The target was a bacterial type II toxin-antitoxin system toxin of the RelE/ParE family.

Target sequence: MATVEITQKALADLERLFDFIAAENPRKAREQILSVRKAFELLADHPLLGRPAEKGRRELILSRGRYGYIAKYRWLPAEDIVLILAVRHQLEAGYAGE

Starting antibody Fv, numbered sequentially along each chain: VH: QVQLVQSGAEVKKPGASVKVSCKASGYTVEYRAMNWMRQAPGQGLEWMGWIFQFLGLTKYADKFQGRVTFTLDTSISTAYMELSRLRSDDTAVYYCARINPQPEAFAYWGQGTLVTVSS VL: DVVMTQSPLSLPVTLGQPASISCRSSQSLVDEDGDSALHWYLQKPGQSPQLLIYKASNRASGVPDRFSGSGSGTDFTLKISRVEAEDVGVYYCMQGVQPPYTFGQGTKLEIK

Backbone model:
């Protein structure tokens, strides 16, 4: 079981995205945080679960639905670490959650 | 608007424990990472770790692993740092601090809590 | 761990003169957006650290424009175009790219 670590950028991304949802719907923001937590727990057990991306990164959908988030991460097998590098909203170019 | 207000100075003997509080206002404390730093007299800043309660994640810097515990009491919006088996070289000012989404940096710091460990 | 090295460690400056502080990291601080996660803090005597510059070159809110940051990757510089008495304190660089987050040793700026 790997350890999940998070960069300062990824923490800021998560907090920004939670604020965006919470301004409209605090209950949905809470649900999204719980979904992110479950996704990180899954990555701890299955570091290669995310699809491959550029430069040795992987991407995993952190939550489902209109407020979906994608985590970009690296698997560091020597350290037994999953390092969360950034988080972005799946539909960041347009409104989500209709 | 965001404020972090810490508990007062403490004097401890070697071998004791200390629990520093950090009361947060202006945001929902369990949805943010709370970081802890310390600064020994005349020395630089040292990151101790963070807690993000709702993600279920806590990280302790290796130097403090096994001696430090971070907790939150969300009913009073207060974070705690407890350091056990104190030594004289644990004498420092302890800070809580928060990362902001904008700027992506520690922009909010508590006022600091001096912990003195002496015989 | 990312080692942050500052120079000079002591910086006496005449009022109104420029000052420059160097910070070097043991590895790249470039994040996933291509920004350098390098931040500068000032700790005035008896106070908590305050953010001056974030992501190498962006001034934090309320910071005078005589402060500027530059650099990318591993080499960074903080400049004060004209030092004022209120600028006295210890300046720290900090990397925010990965835990454990680490600070430089500090540069103590004093007025001659």
């Amino acid at each position: 079981m790997a350890t999940v670590e998070i960069t300062q950028k990824a923490l800021a991304d998560l907090e920004r995205l939670f604020d965006f949802i919470a301004a409209e719907n605090p209950r949905k923001a809470r649900e999204q945080i719980l979904s992110v937590r479950k996704a990180f727990e899954l990555l701890a057990d299955h570091p290669l679960l995310g699809r491959p991306a550029e430069k040795g990164r992987r991407e995993l959908i952190l939550s489902r639905g209109r407020y979906g988030y994608i985590a970009k991460y690296r698997w560091l097998p020597a350290e037994d670490i999953v390092l969360i590098l950034a988080v972005r909203h799946q539909l960041e170019a347009g409104y989500a959650g209709e | 608007q965001v404020q972090l207000v810490q508990s007062g100075a403490e004097v401890k003997k070697p071998g004791a424990s200390v629990k520093v509080s950090c009361k947060a206002s202006g945001y929902t404390v369990e949805y943010r990472a709370m970081n802890w730093m310390r600064q020994a007299p005349g020395q630089g800043l040292e990151w101790m770790g963070w807690i993000f309660q709702f993600l279920g994640l806590t990280k302790y810097a290796d130097k403090f692993q096994g001696r430090v515990t971070f907790t939150l009491d969300t009913s009073i919006s207060t974070a705690y740092m407890e350091l056990s088996r104190l030594r004289s070289d644990d004498t420092a000012v302890y800070y809580c601090a928060r990362i902001n989404p904008q700027p992506e940096a520690f922009a909010y710091w508590g006022q600091g809590t001096l912990v003195t460990v002496s015989s | 761990d990312v080692v942050m090295t500052q120079s000079p460690l002591s910086l006496p400056v005449t009022l109104g003169q420029p000052a420059s502080i160097s910070c070097r990291s043991s590895q790249s601080l470039v994040d996933e957006d291509g920004d350098s996660a390098l931040h500068w803090y000032l700790q005035k005597p008896g106070q908590s650290p305050q953010l001056l510059i974030y992501k190498a070159s962006n001034r934090a809110s309320g910071v005078p424009d005589r402060f500027s940051g530059s650099g990318s990757g591993t080499d960074f510089t903080l400049k004060i175009s004209r030092v004022e008495a209120e600028d006295v304190g210890v300046y720290y660089c900090m990397q925010g790219v990965q835990p454990p987050y680490t600070f430089g040793q500090g540069t103590k700026l004093e007025i001659k």

All structures and binding effects here were computed rather than measured, so however plausible, they remain predictions.

The first variant was heavy-chain p.Gly56Asp, at a CDR-H2 glycine that only grazed target Arg37. Predicted binding was flat against the starting baseline. The aspartate formed a salt bridge with Arg37, but its benefit may have been offset by the cost of desolvating the charges. The glycine stayed.

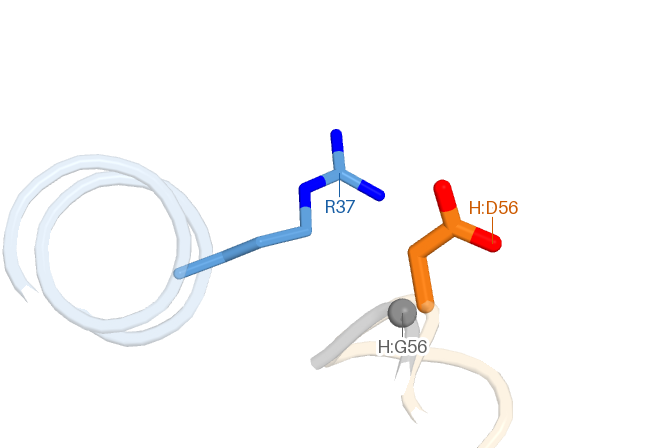
Heavy-chain p.Gly56Asp beside target Arg37, with the old residue in gray, the new in orange and the target's in blue. Here and below, any dashes link polar atoms that lie close in one sampled model; the text follows the consensus of the predictions, so the two can differ.

Next came heavy-chain p.Leu55His with light-chain p.Glu32Ser + p.Asp33Ser + p.Pro99Ser. The leucine had rested on target Val36 and Arg37, the glutamate had paired with target Arg57 and Lys72, the aspartate with Lys9, and the proline had skimmed Glu5 and Ile6. This variant's predicted affinity decreased sharply. None of the serines held a steady contact, and the histidine hardly reached Arg37. Losing hydrophobic packing and charge pairing together was the likely cause.

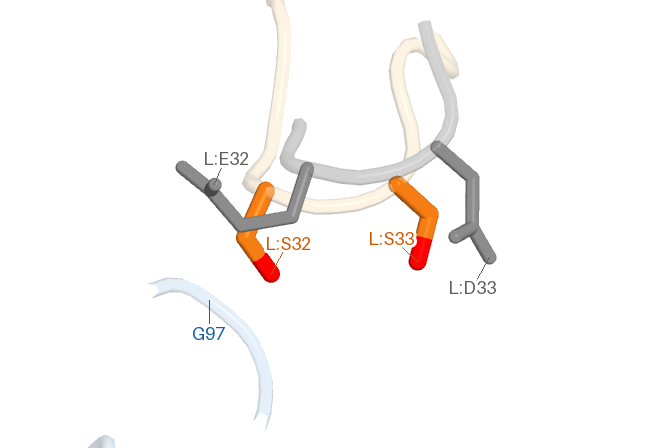
Light-chain p.Glu32Ser + p.Asp33Ser, with the old binder overlaid on the new pose and target Gly97 drawn.

Heavy-chain p.Arg32Gly removed a CDR-H1 side chain that bridged to target Glu15 and Asp19. It improved modelled binding and became the baseline. The glycine scarcely touched Glu15, but heavy-chain Tyr31 now reached target Asp19 and Ala22, and heavy-chain Phe52 reached target Leu14. Removing the arginine may have let these aromatic rings settle against the helix, outweighing the lost salt bridges.

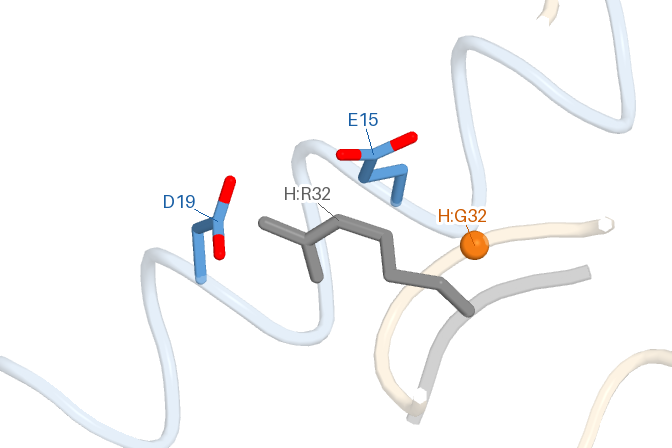
Heavy-chain p.Arg32Gly with target Glu15 and Asp19.

Heavy-chain p.Trp50Ala + p.Leu55Phe changed a tryptophan lying on target Ile6 and Leu11 and a leucine now lying on target Phe18 and Phe40. With this pair, the modelled complex appeared less stable than the baseline. The alanine made no lasting contact, while the phenylalanine sat against target Leu14, Ile33 and Val36. Either uncovering the tryptophan's hydrophobic patch or accommodating the new ring could have been responsible.

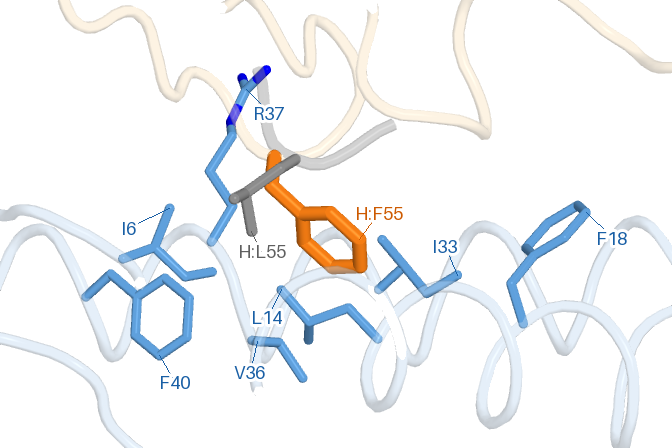
Heavy-chain p.Leu55Phe among target Leu14, Phe18, Ile33, Val36 and Phe40.

Light-chain p.Gly96Ser altered a CDR-L3 glycine whose backbone hydrogen-bonded to the backbone of target Gln8. Per the model, it probably impaired recognition. The serine touched and hydrogen-bonded Gln8, but the backbone pairing was gone, as was some heavy-chain packing on target Leu11, Leu14 and Asp19. Even this small side chain may have nudged the binder out of the baseline's fit.

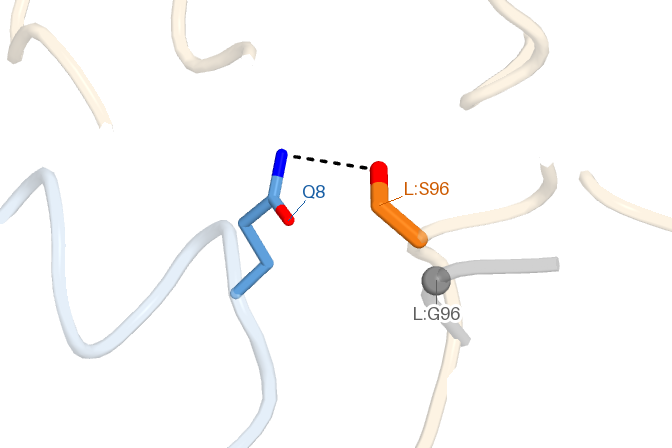
Light-chain p.Gly96Ser next to target Gln8.

Heavy-chain p.Gly32Asn + p.Leu55Tyr replaced the glycine near target Glu15 and the leucine on target Phe18 and Phe40. When these were introduced into the baseline, predicted binding was greatly weakened. The asparagine hydrogen-bonded Glu15 and the tyrosine met target Leu14, Ile33, Val36 and Arg37, while heavy-chain Tyr31 left target Asp19 and Ala22. A bulky ring with a polar tip plausibly suited this largely nonpolar patch poorly, although the asparagine could have contributed.

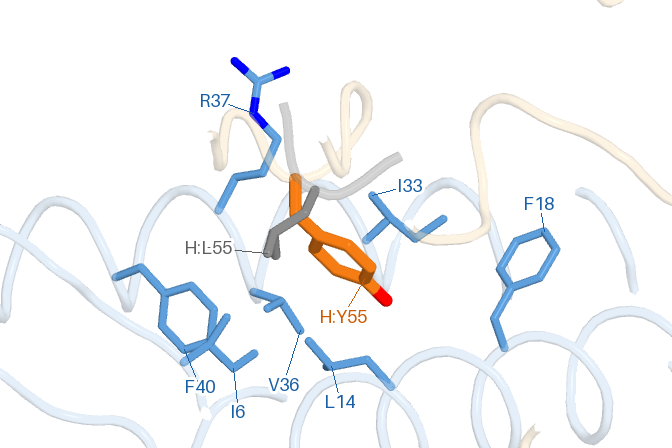
Heavy-chain p.Leu55Tyr among target Leu14, Phe18, Ile33, Val36, Arg37 and Phe40.

Heavy-chain p.Gly56Trp was combined with light-chain p.Asp33Ala + p.Gly96Gln + p.Gln98Leu. In that order, the old residues had brushed target Arg37, bridged to Lys9 and Arg88, bonded to the Gln8 backbone and leaned on Leu83. Computed binding was down against the baseline. The tryptophan lay on Arg37, the new glutamine on Gln8 and the leucine on target Thr7, while the alanine still touched Lys9. This packing apparently could not replace the salt bridges and backbone hydrogen bond.

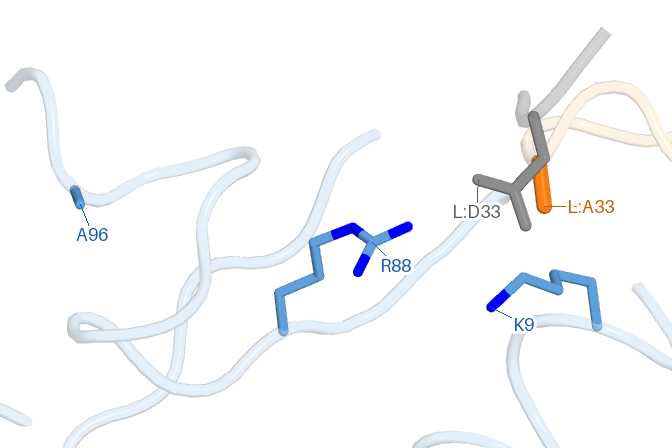
Light-chain p.Asp33Ala with target Lys9, Arg88 and Ala96.

In CDR-H3, heavy-chain p.Arg98His + p.Pro101Arg replaced an arginine paired with target Glu15 and a proline nestled against target Glu15 and Arg16. The variant's expected affinity decreased. The histidine offered a hydrogen bond in place of the salt bridge, and the new arginine put positive charge beside Arg16. Either could have made the electrostatics less favorable.

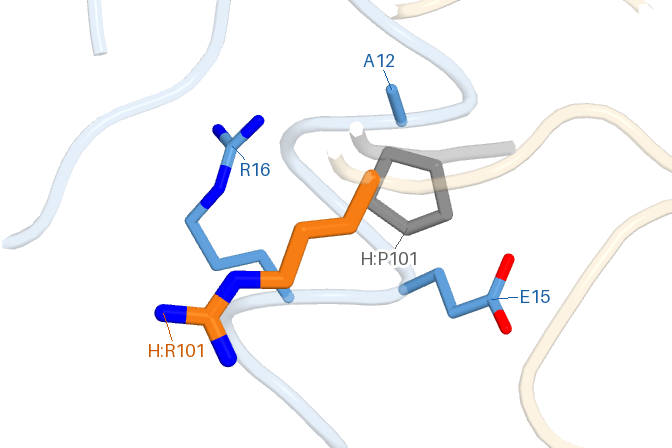
Heavy-chain p.Pro101Arg with target Ala12, Glu15 and Arg16.

Heavy-chain p.Tyr27Arg changed a tyrosine in marginal contact with target Glu15. It had no appreciable effect on predicted binding and was not kept. The arginine bridged to target Glu15 and Asp19, but heavy-chain Tyr31 lost its packing on Asp19, so one interaction may simply have been traded for another.

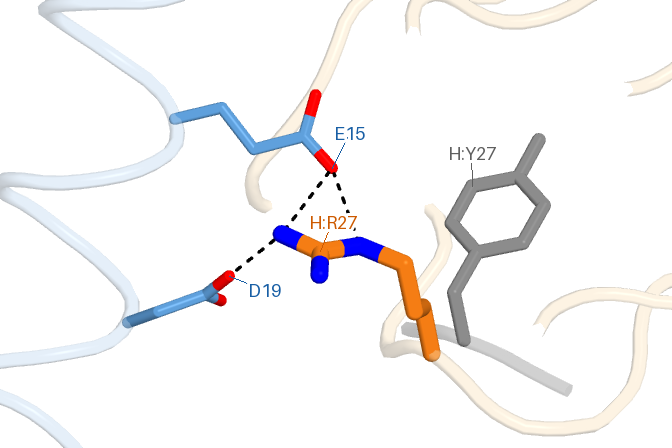
Heavy-chain p.Tyr27Arg with target Glu15 and Asp19.

Another variant joined heavy-chain p.Tyr31Trp + p.Gly32Asn to light-chain p.Glu32Ala + p.Met94Tyr. On the target, the tyrosine had covered Phe18, Asp19 and Ala22, the glutamate had paired with Arg57 and Lys72, and the glycine and methionine had grazed Glu15 and Gln8, respectively. Carrying these substitutions, the computed complex appeared less stable than the baseline. The tryptophan hydrogen-bonded Asp19, the new tyrosine hydrogen-bonded Gln8 and the asparagine touched Glu15, but the alanine retained only target Leu85. Packing on target Leu11 and Leu14 also thinned, so no single cause stood out.

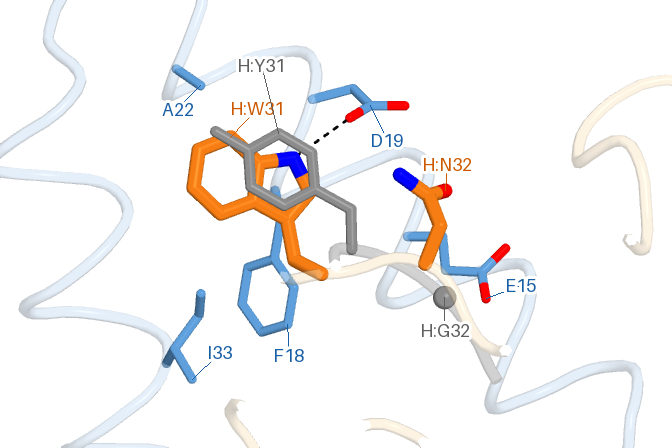
Heavy-chain p.Tyr31Trp + p.Gly32Asn with target Glu15, Phe18, Asp19, Ala22 and Ile33.

Heavy-chain p.Tyr31Glu + p.Gly32Arg + p.Phe54Leu came with light-chain p.Gly96Ser. The tyrosine had lain on target Phe18, Asp19 and Ala22, and the phenylalanine on Phe18 and Ile33. The heavy-chain glycine had been near target Glu15, and the light-chain glycine bonded to the Gln8 backbone. Per the model, the combination probably enhanced recognition, and it became the baseline.

Heavy-chain Glu31 and its neighbor Glu30 both formed salt bridges with target Arg30, and the restored arginine paired with Asp19. The leucine fitted against target Arg30, Ile33 and Leu34, and the serine against Gln8. Glycine had beaten both that arginine and that serine in single comparisons, so context probably mattered: with heavy-chain Tyr31 gone, there was no tyrosine packing to protect. Alternatively, the other substitutions outweighed their cost.

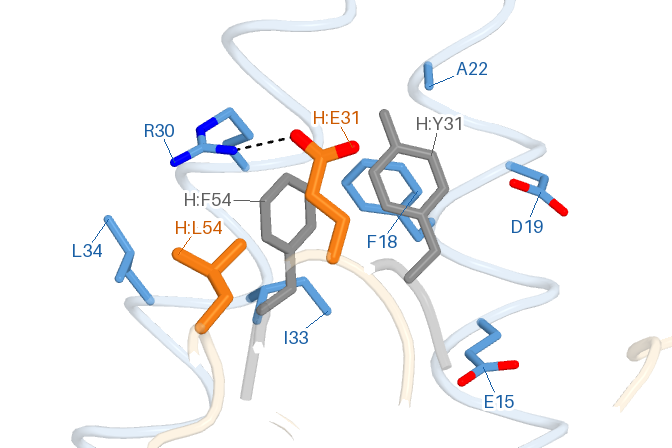
Heavy-chain p.Tyr31Glu + p.Phe54Leu with target Phe18, Asp19, Ala22, Arg30, Ile33 and Leu34.

Heavy-chain p.Ala33Val + p.Ile99Gln + p.Phe106Ile was paired with light-chain p.Asp33Glu. On the target, the alanine's backbone had bonded to Glu15, the isoleucine had spanned Gln8, Leu11, Ala12 and Glu15, the phenylalanine had skimmed Gln8, and the aspartate had paired with Lys9. When these entered the baseline, predicted binding was essentially unchanged, and they were not retained. The valine preserved the backbone bond and the glutamate the salt bridge, while the glutamine exchanged some packing for a hydrogen bond to Glu15. The main interactions seemingly survived.

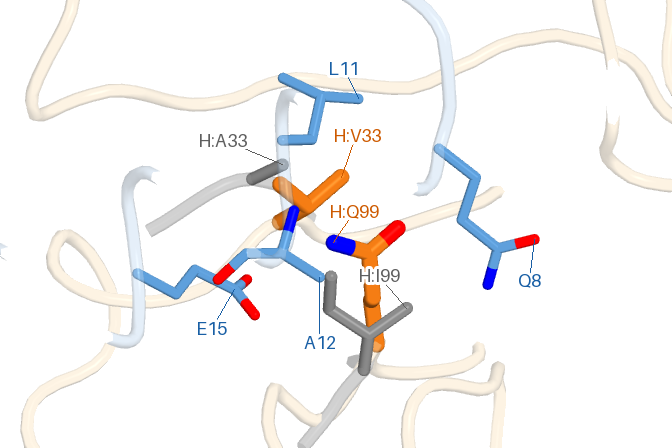
Heavy-chain p.Ala33Val + p.Ile99Gln with target Gln8, Leu11, Ala12 and Glu15.

Light-chain p.Glu32Arg reversed the charge of a residue that bridged to target Arg57 and Lys72 and touched Lys9 and Leu85. Modelled binding was level with the baseline, so the glutamate stayed. The arginine paired with target Asp13 and hydrogen-bonded the Leu85 backbone, though it also approached the like-charged target Arg16. With both acidic and basic partners nearby, this site could apparently use either charge.

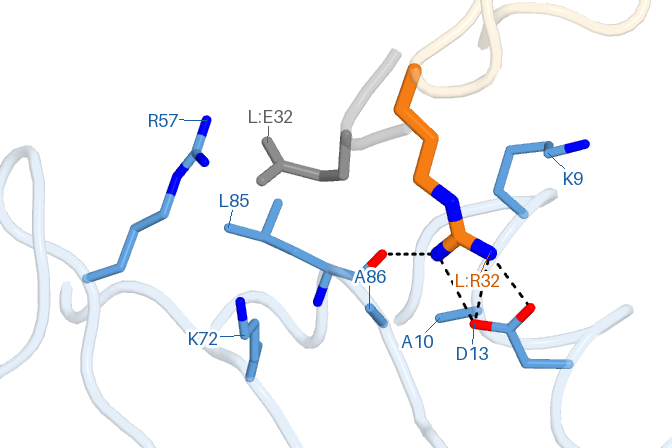
Light-chain p.Glu32Arg with target Lys9, Asp13, Arg57, Lys72 and Leu85.

Heavy-chain p.Arg32His replaced the arginine that lay on target Glu15 and paired with Asp19. The variant's predicted affinity was maintained, and the baseline stood. The histidine kept the Glu15 contact and hydrogen-bonded Asp19, suggesting that a full salt bridge was unnecessary here.

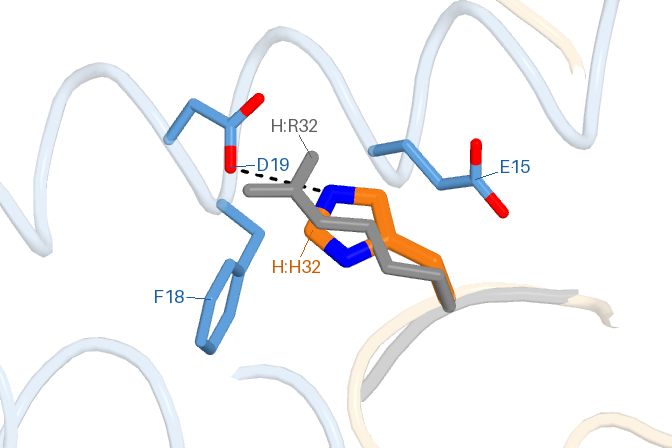
Heavy-chain p.Arg32His with target Glu15, Phe18 and Asp19.

Heavy-chain p.Glu30Lys reversed a charge that had paired with target Arg30. It weakened computed binding. The lysine found no stable partner, and heavy-chain Glu31 and Leu54 also lost their hold on Arg30. A positive charge here probably disrupted the whole cluster around that arginine.

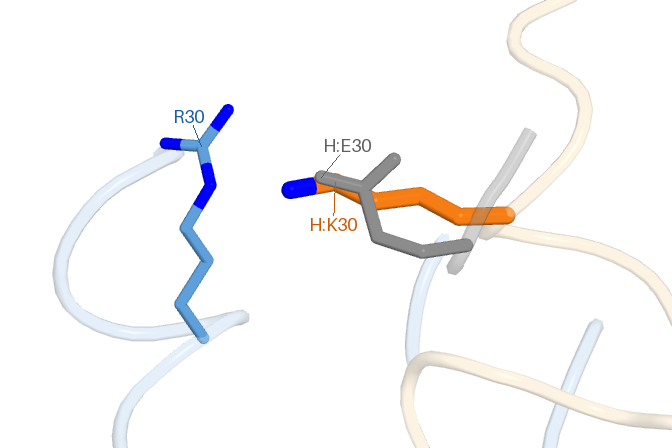
Heavy-chain p.Glu30Lys with target Arg30.

Heavy-chain p.Gln102Arg + light-chain p.Pro99Ala changed two residues with no consistent target contact. With both in place, the modelled complex appeared more stable than the baseline, and they were kept. The arginine lay against target Arg16 and the alanine remained out of contact, while heavy-chain Glu30 and Arg32 gained packing on target Arg30 and Phe18, respectively. Arginines can stack despite their charge, and removing a proline can relax a loop, but the contacts did not clearly explain the gain.

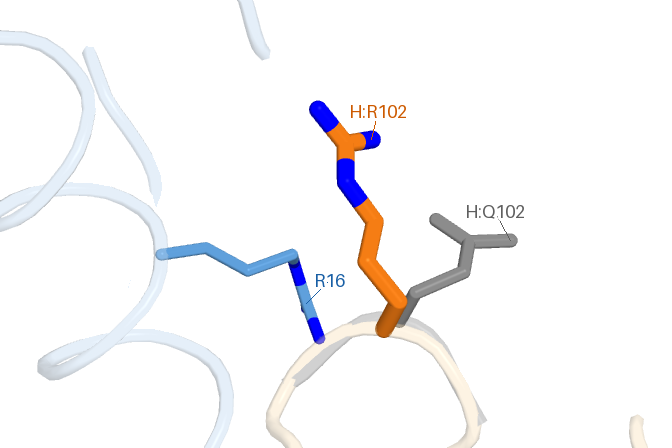
Heavy-chain p.Gln102Arg beside target Arg16.

That variant was the best overall, with a confidently modelled interface and far better predicted binding than the start. Its net substitutions were heavy-chain p.Tyr31Glu + p.Phe54Leu + p.Gln102Arg and light-chain p.Gly96Ser + p.Pro99Ala.

Final sequence: VH: QVQLVQSGAEVKKPGASVKVSCKASGYTVEERAMNWMRQAPGQGLEWMGWIFQLLGLTKYADKFQGRVTFTLDTSISTAYMELSRLRSDDTAVYYCARINPRPEAFAYWGQGTLVTVSS VL: DVVMTQSPLSLPVTLGQPASISCRSSQSLVDEDGDSALHWYLQKPGQSPQLLIYKASNRASGVPDRFSGSGSGTDFTLKISRVEAEDVGVYYCMQSVQAPYTFGQGTKLEIK

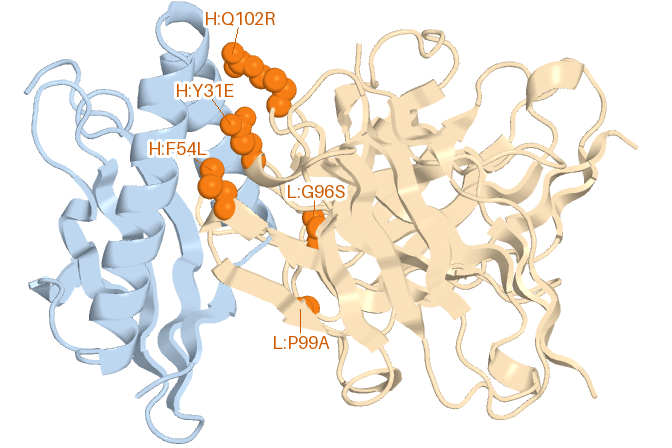
The whole final complex, with the target in pale blue, the binder in pale orange and side chains differing from the start as orange spheres.

Overall, the predictions favored a hydrophobic center flanked by matched charges. Heavy-chain Trp50, Phe52, Leu54 and Leu55 covered target Ile6, Leu11, Ile33, Leu34, Val36 and Phe40. Heavy-chain Ile99 and Pro101 followed the target helix from Gln8 to Arg16, with heavy-chain Glu104 and light-chain Tyr101 hydrogen-bonding Gln8. Around these, the preferred side chains were acids at heavy-chain 30 and 31 for target Arg30, and aspartate or glutamate at light-chain 33 for target Lys9. Heavy-chain 32 did well as arginine or histidine beside Glu31, but better as glycine beside Tyr31, while light-chain 32 accepted a long side chain of either charge.

The predictions disfavored lysine at heavy-chain 30 and called for caution at light-chain 96, where serine lost ground alone and was kept only in combination. They also argued against rings at heavy-chain 55, alanine at heavy-chain 50, histidine and arginine at heavy-chain 98 and 101, and small neutral residues at light-chain 32 and 33, although these were tested only alongside other substitutions. Extra salt bridges from heavy-chain 27 or 56 brought no predicted gain.